Side-chain changes in a minibinder against GABARAPL2

The target is gamma-aminobutyric acid receptor-associated protein-like 2 (GABARAPL2).

Target sequence: MYLYKRSPETANMKWMFKEDHSLEHRCIESAKIRNKYPDRVPVIVEKVSGSQIVDIDKRKYLVPSDITVAQFMWIIRKRIQLPSEKAIFLFVDKTVPQSSITMGQLYEKEKDEDGFLYVAYSGENTFGF

Starting minibinder: QTVEEELDQLMEQFGGLLRRLLRRYGIGEEDLYEAAHFVLAFYLALGYDEEDDDDEDELNMSEEMFEEYFELWVEFRQ

Predicted starting complex, target first:
């Protein structure tokens, strides 16, 4: 399981969370969460538009900062209840992170200006060759 | 409450069960912390909404849930 950098075709993905909440509200929420839970990181998980994979029922997650990216990807796969034979691909915006780094390390590298870490998922690896 | 404090709570409540599960799967006690940490991380990685007022991190985990999450860890480590 690997975390991928998004391709140019998905660089401007519309995040439902950003459309539903102003930048000011997102900044306030992330700051509250970080102050209340300094050893956890706030993560938004959304499906890449047009992907055939099942929709996730919740998009906001508060994850321990000391779990690895590999563990996080496994947890997300299990929480969306994919059959074991179905593939899932996870994507971040800026870098191709190693799955052995922690979610806290990923958060500091990849967090958005609003203080949330955004992770896209897809059933298709059409964005990374 | 910190993740370390919740891990201590988990071990207090489920330590005996965890050791029995390790023996059942032939896994040494050197992996005790890794298993407990994974189970806790799985439990804590819940979706949340702004409207949730109750942020208390009381472990509301049954032995069935613990065993289920432990088996996910066994699968993950393979």
């Amino acid at each position: 399981m690997y975390l991928y950098k998004r391709s140019p075709e998905t660089a401007n993905m519309k995040w439902m969370f950003k459309e539903d909440h102003s930048l000011e509200h997102r900044c306030i929420e992330s700051a509250k969460i970080r102050n209340k839970y300094p050893d956890r990181v706030p993560v938004i998980v959304e499906k890449v538009s047009g992907s055939q994979i099942v929709d996730i029922d919740k998009r906001k997650y508060l994850v321990p900062s000391d779990i690895t990216v590999a563990q996080f990807m496994w947890i997300i796969r299990k929480r969306i209840q994919l059959p074991s034979e179905k593939a899932i691909f996870l994507f971040v915006d800026k870098t191709v992170p190693q799955s052995s780094i922690t979610m806290g390390q990923l958060y500091e590298k990849e967090k958005d200006e609003d203080g949330f870490l955004y992770v896209a998922y897809s059933g298709e690896n059409t964005f990374g060759f | 409450q910190t993740v370390e404090e919740e891990l201590d709570q988990l071990m207090e409540q489920f330590g005996g069960l965890l050791r029995r599960l390790l023996r059942r799967y032939g896994i040494g006690e050197e992996d005790l912390y890794e298993a407990a940490h994974f189970v806790l991380a799985f439990y804590l990685a819940l979706g949340y909404d702004e409207e949730d007022d109750d942020d208390e991190d009381e472990l509301n985990m049954s032995e069935e849930m613990f065993e289920e999450y432990f088996e996910l860890w066994v699968e993950f480590r393979q």

Every structure and every effect on binding described here is computed, not measured.

The first mutant changes binder Ala41 to Thr and Gly47 to Ser. Ala41, in the second helix, rests against target Ile67, while Gly47 grazes target Lys58, Lys60 and Tyr61. The modelled interaction is about as strong as before, so the starting design remains the baseline. Thr41 also reaches target Pro64, but neighboring binder residues lose contacts, which may cancel the gain.

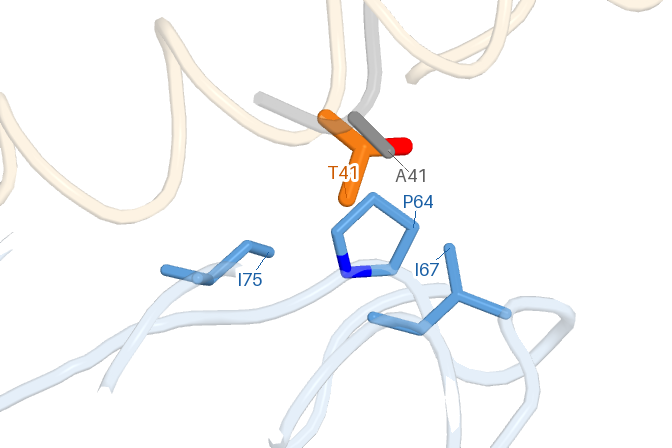
Ala41 to Thr, with the old side chain in gray, the new one in orange, and target Pro64, Ile67 and Ile75 in blue. Only one of the repeated predictions is pictured each time, with dashes for its possible hydrogen bonds; the text follows the consensus of the predictions, so the two can differ.

In the binder's first helix, Glu6 to Leu replaces a residue that forms a salt bridge with target Arg40. This mutant is far superior by the score and becomes the baseline. Leu6 only brushes Arg40, so its contacts do not explain the gain. Removing a charge from a very acidic binder may help, as may small shifts elsewhere in the interface.

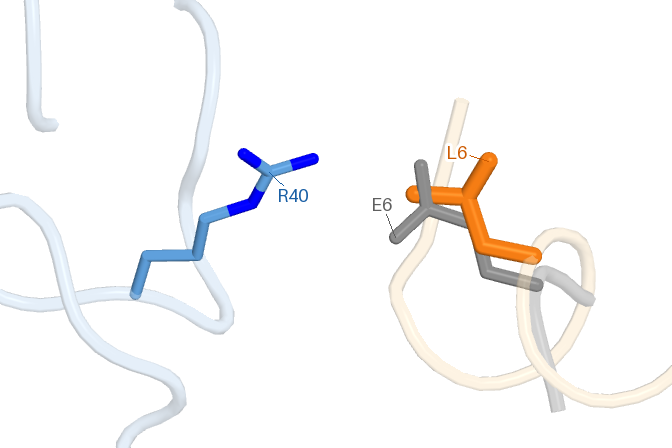
Glu6 to Leu beside target Arg40.

Next, Ala45 to Gln is paired with Glu75 to Pro. Ala45 touches target Ile75, and Glu75 lies against target Trp74 while forming a salt bridge with target Lys78. The modelled interface deteriorates sharply, and both changes are dropped. Gln45 adds contacts along the target strand from Tyr61 to Val63, but the salt bridge is gone. Proline may disturb the third helix, or glutamine may be costly to bury.

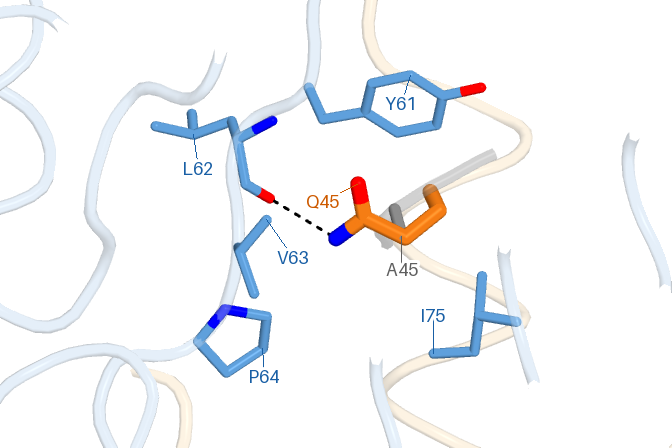
Ala45 to Gln near target Tyr61, Leu62, Val63 and Ile75.

Leu44 to Ile and Ala45 to Val alter neighbors that touch target Arg40 and Ile75, respectively. Together they are expected to enhance affinity, and both join the baseline. Ile44 now also meets target Pro64, and Val45 reaches target Val63. The branched side chains probably fill this nonpolar patch more snugly, though their contributions cannot be separated.

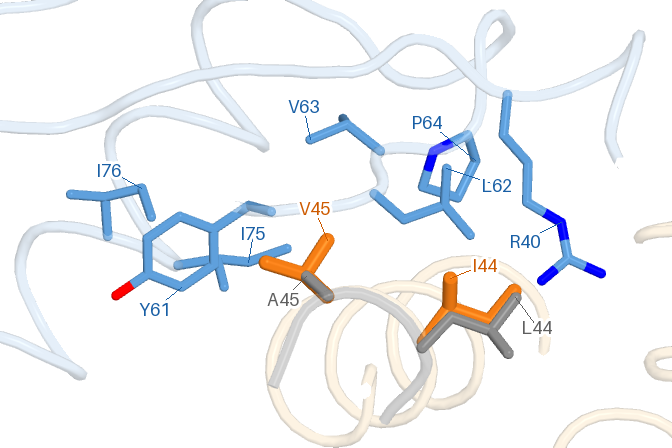
Leu44 to Ile and Ala45 to Val with target Arg40, Val63, Pro64 and Ile75.

Leu46 to Val shortens a side chain that leans on target Ile75 and Arg79. The change is computed to be neutral and is not kept. Val46 makes only glancing contacts, but binder Phe42 and Val45 now engage Arg79, perhaps making up the difference.

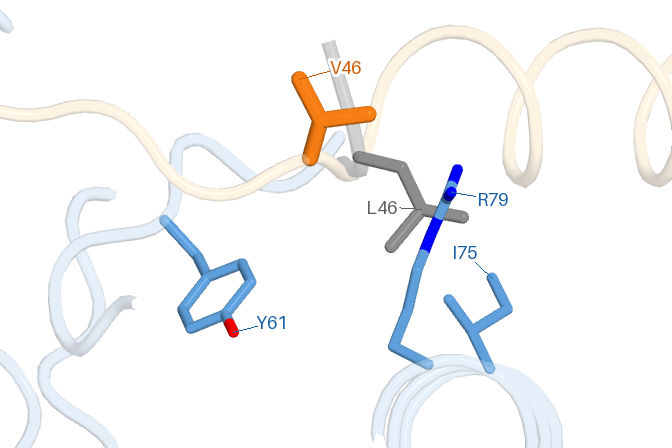
Leu46 to Val near target Tyr61, Ile75 and Arg79.

Another mutant combines Phe42 to Met with Leu72 to Ser. Phe42 sits against target Trp74, Ile75 and Lys78, while Leu72 touches Lys78 and has a backbone hydrogen bond to Trp74. The modelled interaction gets stronger, making this the baseline. Met42 contacts only Ile75, and Ser72 adds side-chain hydrogen bonding to Trp74. Either a flexible fit against the target helix or the new polar contact could be responsible.

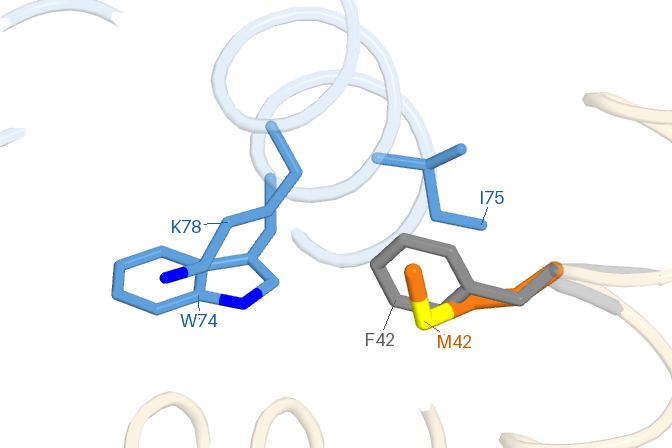
Phe42 to Met against target Trp74, Ile75 and Lys78.

Met42 to Leu and Phe76 to Trp come next, with Met42 starting against target Ile75 and Phe76 against target Ala70, Gln71 and Trp74. The pair is computed to be unfavorable, and the baseline stands. Both new side chains keep the same partners, but binder Ser72 loses its hydrogen bonding to Trp74. The larger ring may be nudging the third helix out of place, although Leu42 could also be at fault.

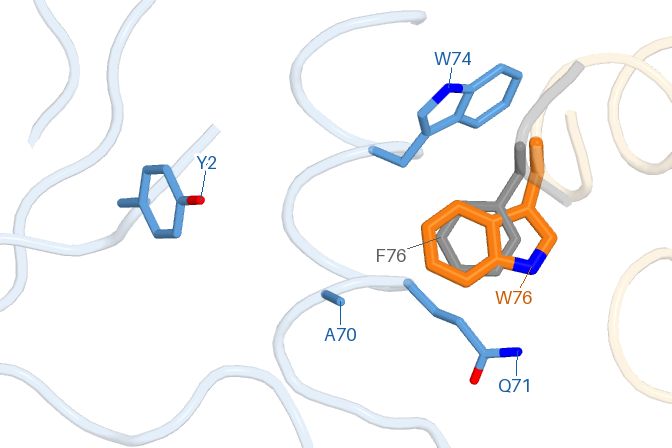
Phe76 to Trp with target Ala70, Gln71 and Trp74.

Glu50 to Ser affects a loop residue touching target Lys60, and Glu75 to Asp shortens the acid that meets target Trp74 and Lys78. By the score, the mutant is level with the baseline, which stays. Ser50 has no lasting contact with the target, and Asp75 keeps Trp74 but loses the salt bridge. Neither lost interaction seems essential, which suggests that the earlier Pro75 mutant suffered from more than a missing salt bridge.

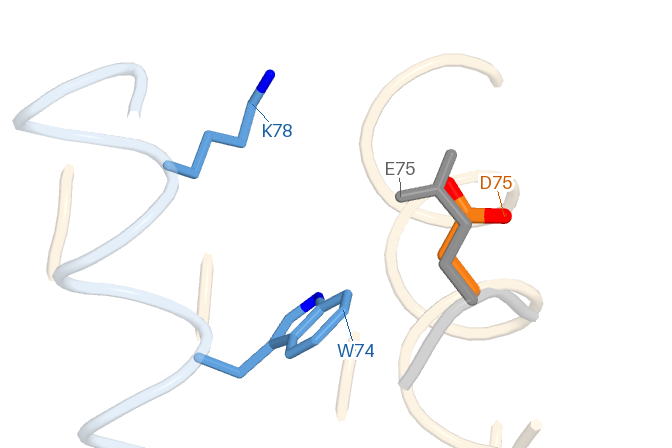
Glu75 to Asp beside target Trp74 and Lys78.

Thr2 to His is tried with Ile44 to Val. Thr2 skims target Asp39 and Arg40, and Ile44 rests on target Arg40 and Pro64. These changes are expected to reduce affinity and are discarded. His2 gains contacts with target Tyr37 and Asp39, and Val44 keeps the old partners, but binder Gln1 loses its hydrogen bond to Arg40 and binder Tyr48 leaves target Tyr61. Valine may underfill its site, or histidine may shift the start of the chain.

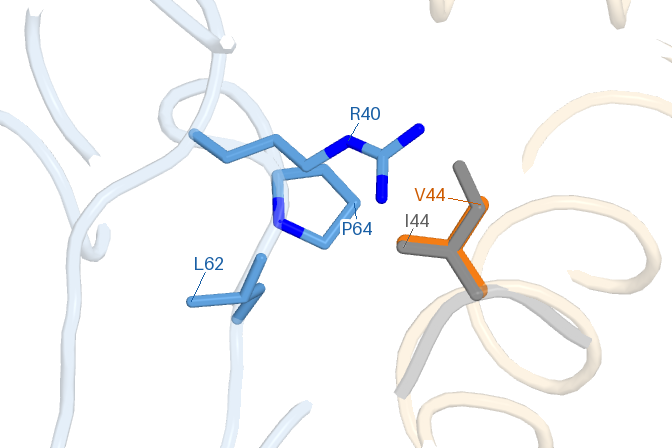
Ile44 to Val near target Arg40, Leu62 and Pro64.

Leu6 to Asp, at a position only lightly touching target Arg40, is combined with Asp54 to Glu, at a loop position with no stable target contact. The modelled interaction gets weaker, so neither is adopted. Asp6 forms a salt bridge with Arg40, while Glu54 remains unengaged. Both acids tried at position 6 make this bridge and both designs trail their leucine counterparts, so the pairing may not repay the cost of drawing the charges out of water.

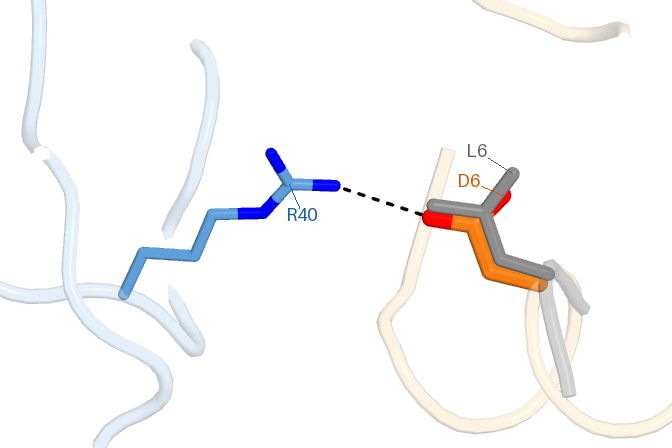
Leu6 to Asp beside target Arg40.

Thr2 to Ser and Phe76 to Tyr are conservative changes, the first at the fringe of target Asp39 and Arg40, the second against target Ala70, Gln71 and Trp74. Predicted affinity hardly moves, and the baseline is retained. The contacts are also unchanged, suggesting that the site around position 76 has room for a hydroxyl.

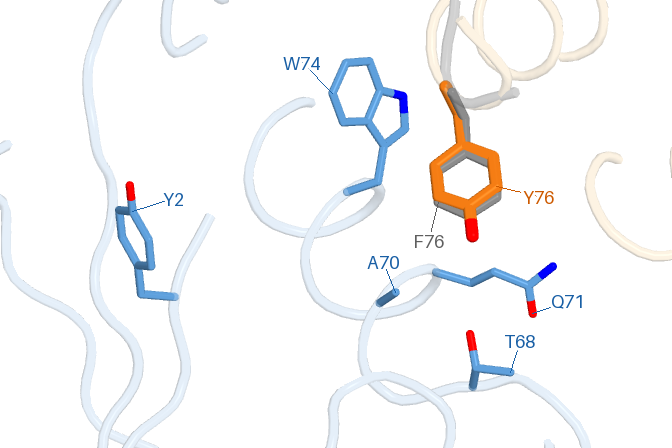
Phe76 to Tyr with target Ala70, Gln71 and Trp74.

The next mutant carries Val3 to Ile and Leu46 to Asn. Val3 touches target Asp39 and has a backbone hydrogen bond to it, while Leu46 contacts target Ile75 and Arg79. The modelled interface neither improves nor deteriorates, and the changes are set aside. Ile3 extends to target Arg40 and Pro64, and Asn46 trades packing for a hydrogen bond to Arg79. Position 46 appears to accept quite different chemistries.

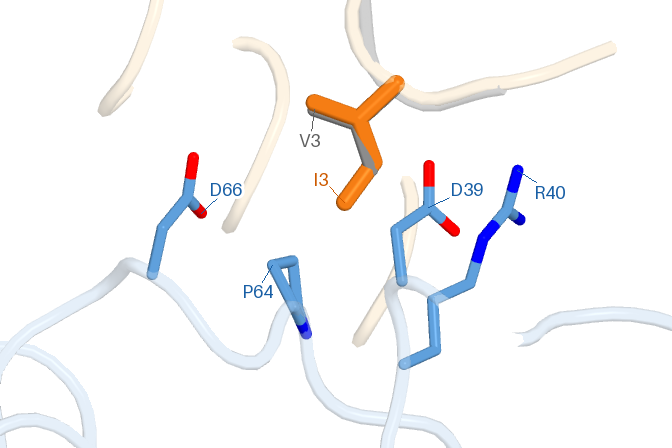
Val3 to Ile near target Asp39, Arg40 and Pro64.

Tyr48 to Leu and Phe76 to Lys each replace an aromatic ring. Tyr48 lies along target Lys60, Tyr61 and Leu62, and Phe76 covers target Ala70, Gln71 and Trp74. The mutant is inferior by the score and goes no further. Leu48 keeps a backbone hydrogen bond to target Lys58 but loses the packing along the strand, and Lys76 retains only Trp74. Lost ring surface at either site is a plausible cause.

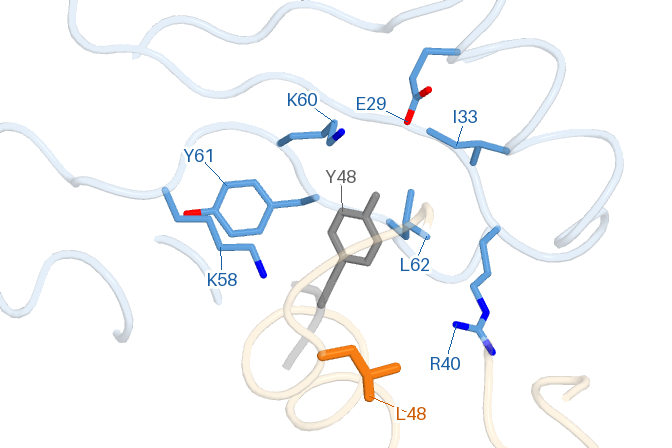
Tyr48 to Leu with target Lys58, Lys60, Tyr61 and Leu62.

Ile44 to Tyr comes with Tyr48 to Phe. Ile44 sits against target Arg40 and Pro64, and Tyr48 against the target strand from Lys60 to Leu62. The combination is computed to be strongly unfavorable and is rejected. Tyr44 gains a hydrogen bond to Arg40, but Phe48 loses its packing on the strand and binder Val45 parts from target Val63. A bulky residue at 44 may prop the helix away, and the missing hydroxyl at 48 may matter too.

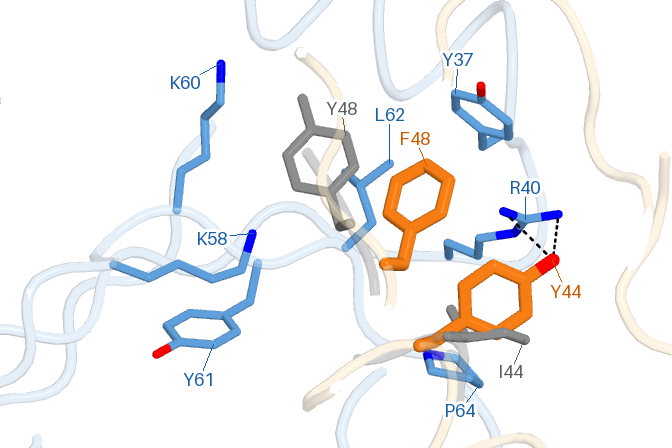
Ile44 to Tyr and Tyr48 to Phe with target Arg40, Lys60, Tyr61, Leu62 and Pro64.

Val3 to Leu changes a neighbor of target Asp39, and Asp53 to Gly a loop residue with no persistent target partner. No appreciable effect on affinity is expected, so the baseline holds. Like isoleucine before it, Leu3 reaches target Arg40 and Pro64, and again the extra contact seems to count for little.

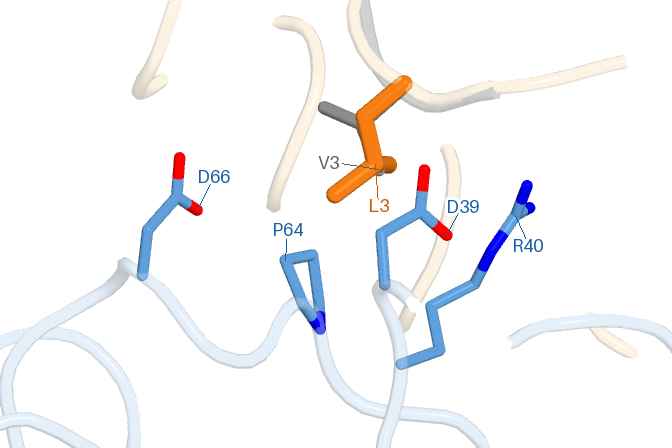
Val3 to Leu near target Asp39, Arg40 and Pro64.

Glu50 to Asp trims the loop side chain resting against target Lys60. The mutant is comparable by the score and is not carried forward. Asp50 forms a salt bridge with Lys60 but also sits close to target Glu29, so attraction and repulsion may balance.

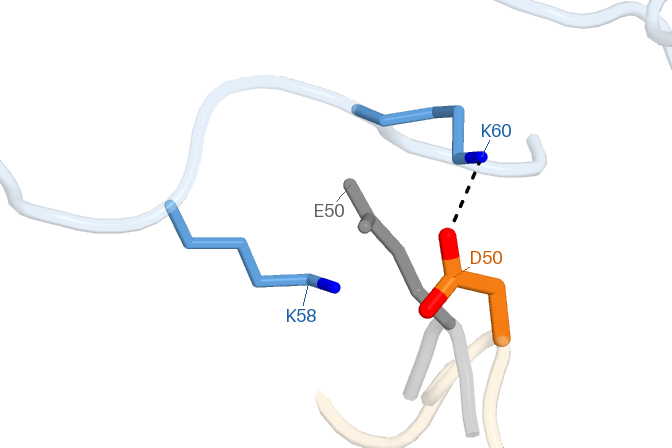
Glu50 to Asp beside target Lys58 and Lys60.

Gln1 to Phe is paired with Ala41 to Ile. Gln1 has a backbone hydrogen bond to target Arg40, and Ala41 touches target Ile67. The modelled interaction gets much weaker, leaving the baseline in place. Phe1 keeps the hydrogen bond. Ile41 spreads onto target Pro64, Gln71 and Ile75, while binder His37 loses its packing against target Asp66 and Ile67, and binder Phe38 leaves Gln71. Crowding at position 41 is the likelier cause, though it is not tested alone.

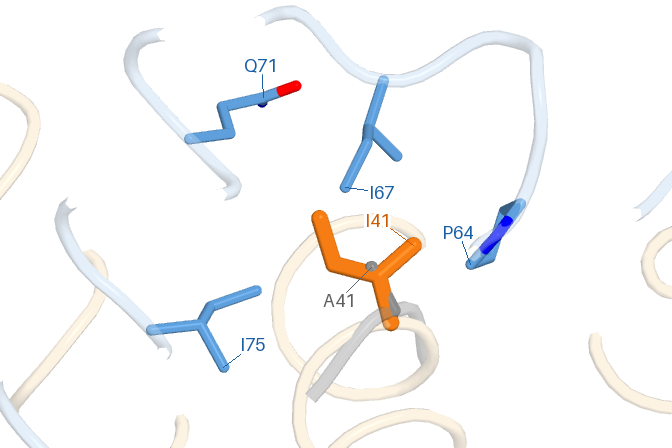
Ala41 to Ile among target Pro64, Ile67, Gln71 and Ile75.

Asp8 to Glu and Met11 to Tyr alter first-helix residues that make no sustained contact with the target. The pair is computed to be neutral and is not kept. Neither new side chain engages the target, which probably explains the indifference.

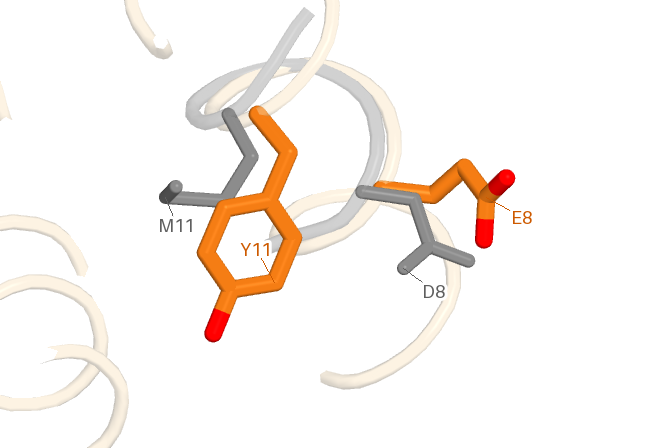
Asp8 to Glu and Met11 to Tyr, with no target residue close enough to be drawn.

The best design overall carries Glu6 to Leu, Phe42 to Met, Leu44 to Ile, Ala45 to Val and Leu72 to Ser. It is far superior to the start by the score, and its interface is predicted with confidence.

Final minibinder: QTVEELLDQLMEQFGGLLRRLLRRYGIGEEDLYEAAHFVLAMYIVLGYDEEDDDDEDELNMSEEMFEEYFESWVEFRQ

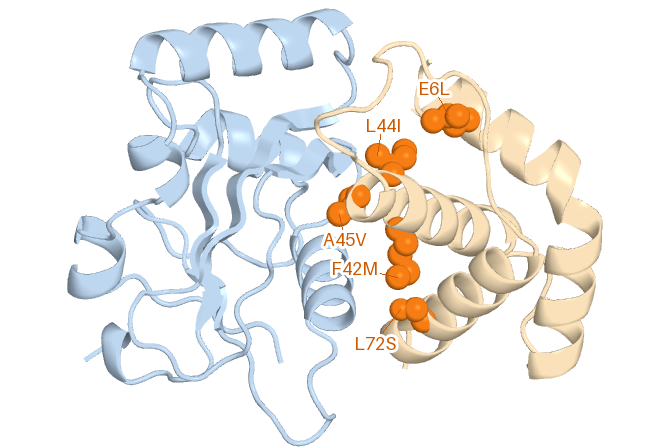
The final complex, with the target in pale blue, the binder in pale orange and the side chains that differ from the start as orange spheres.

Against this target, the predictions favor a helix that lays closely fitting nonpolar side chains over target Val63, Pro64, Ile67 and Ile75. On the binder, that means a small residue at 41 (Ala, with Thr tolerated), flexible Met at 42, and branched Ile and Val at 44 and 45. On either side, they favor Tyr48 along the target strand from Lys60 to Leu62, and Phe or Tyr at 76 with hydrogen-bonding Ser72 next to target Trp74. Most of these preferences come from paired changes. The clearest single one is for Leu over an acid at position 6, near target Arg40.

The predictions argue against Glu or Asp at binder position 6 and, less cleanly, against Ile at 41, Tyr or Val at 44, Gln at 45, Pro at 75 and replacing Tyr48. Mutants with Leu at 42, or with Trp or Lys at 76, also fall behind, whereas positions 3, 46 and 50 are forgiving. Overall, the modelled interface rewards a good fit at its nonpolar center more than added salt bridges at its edges.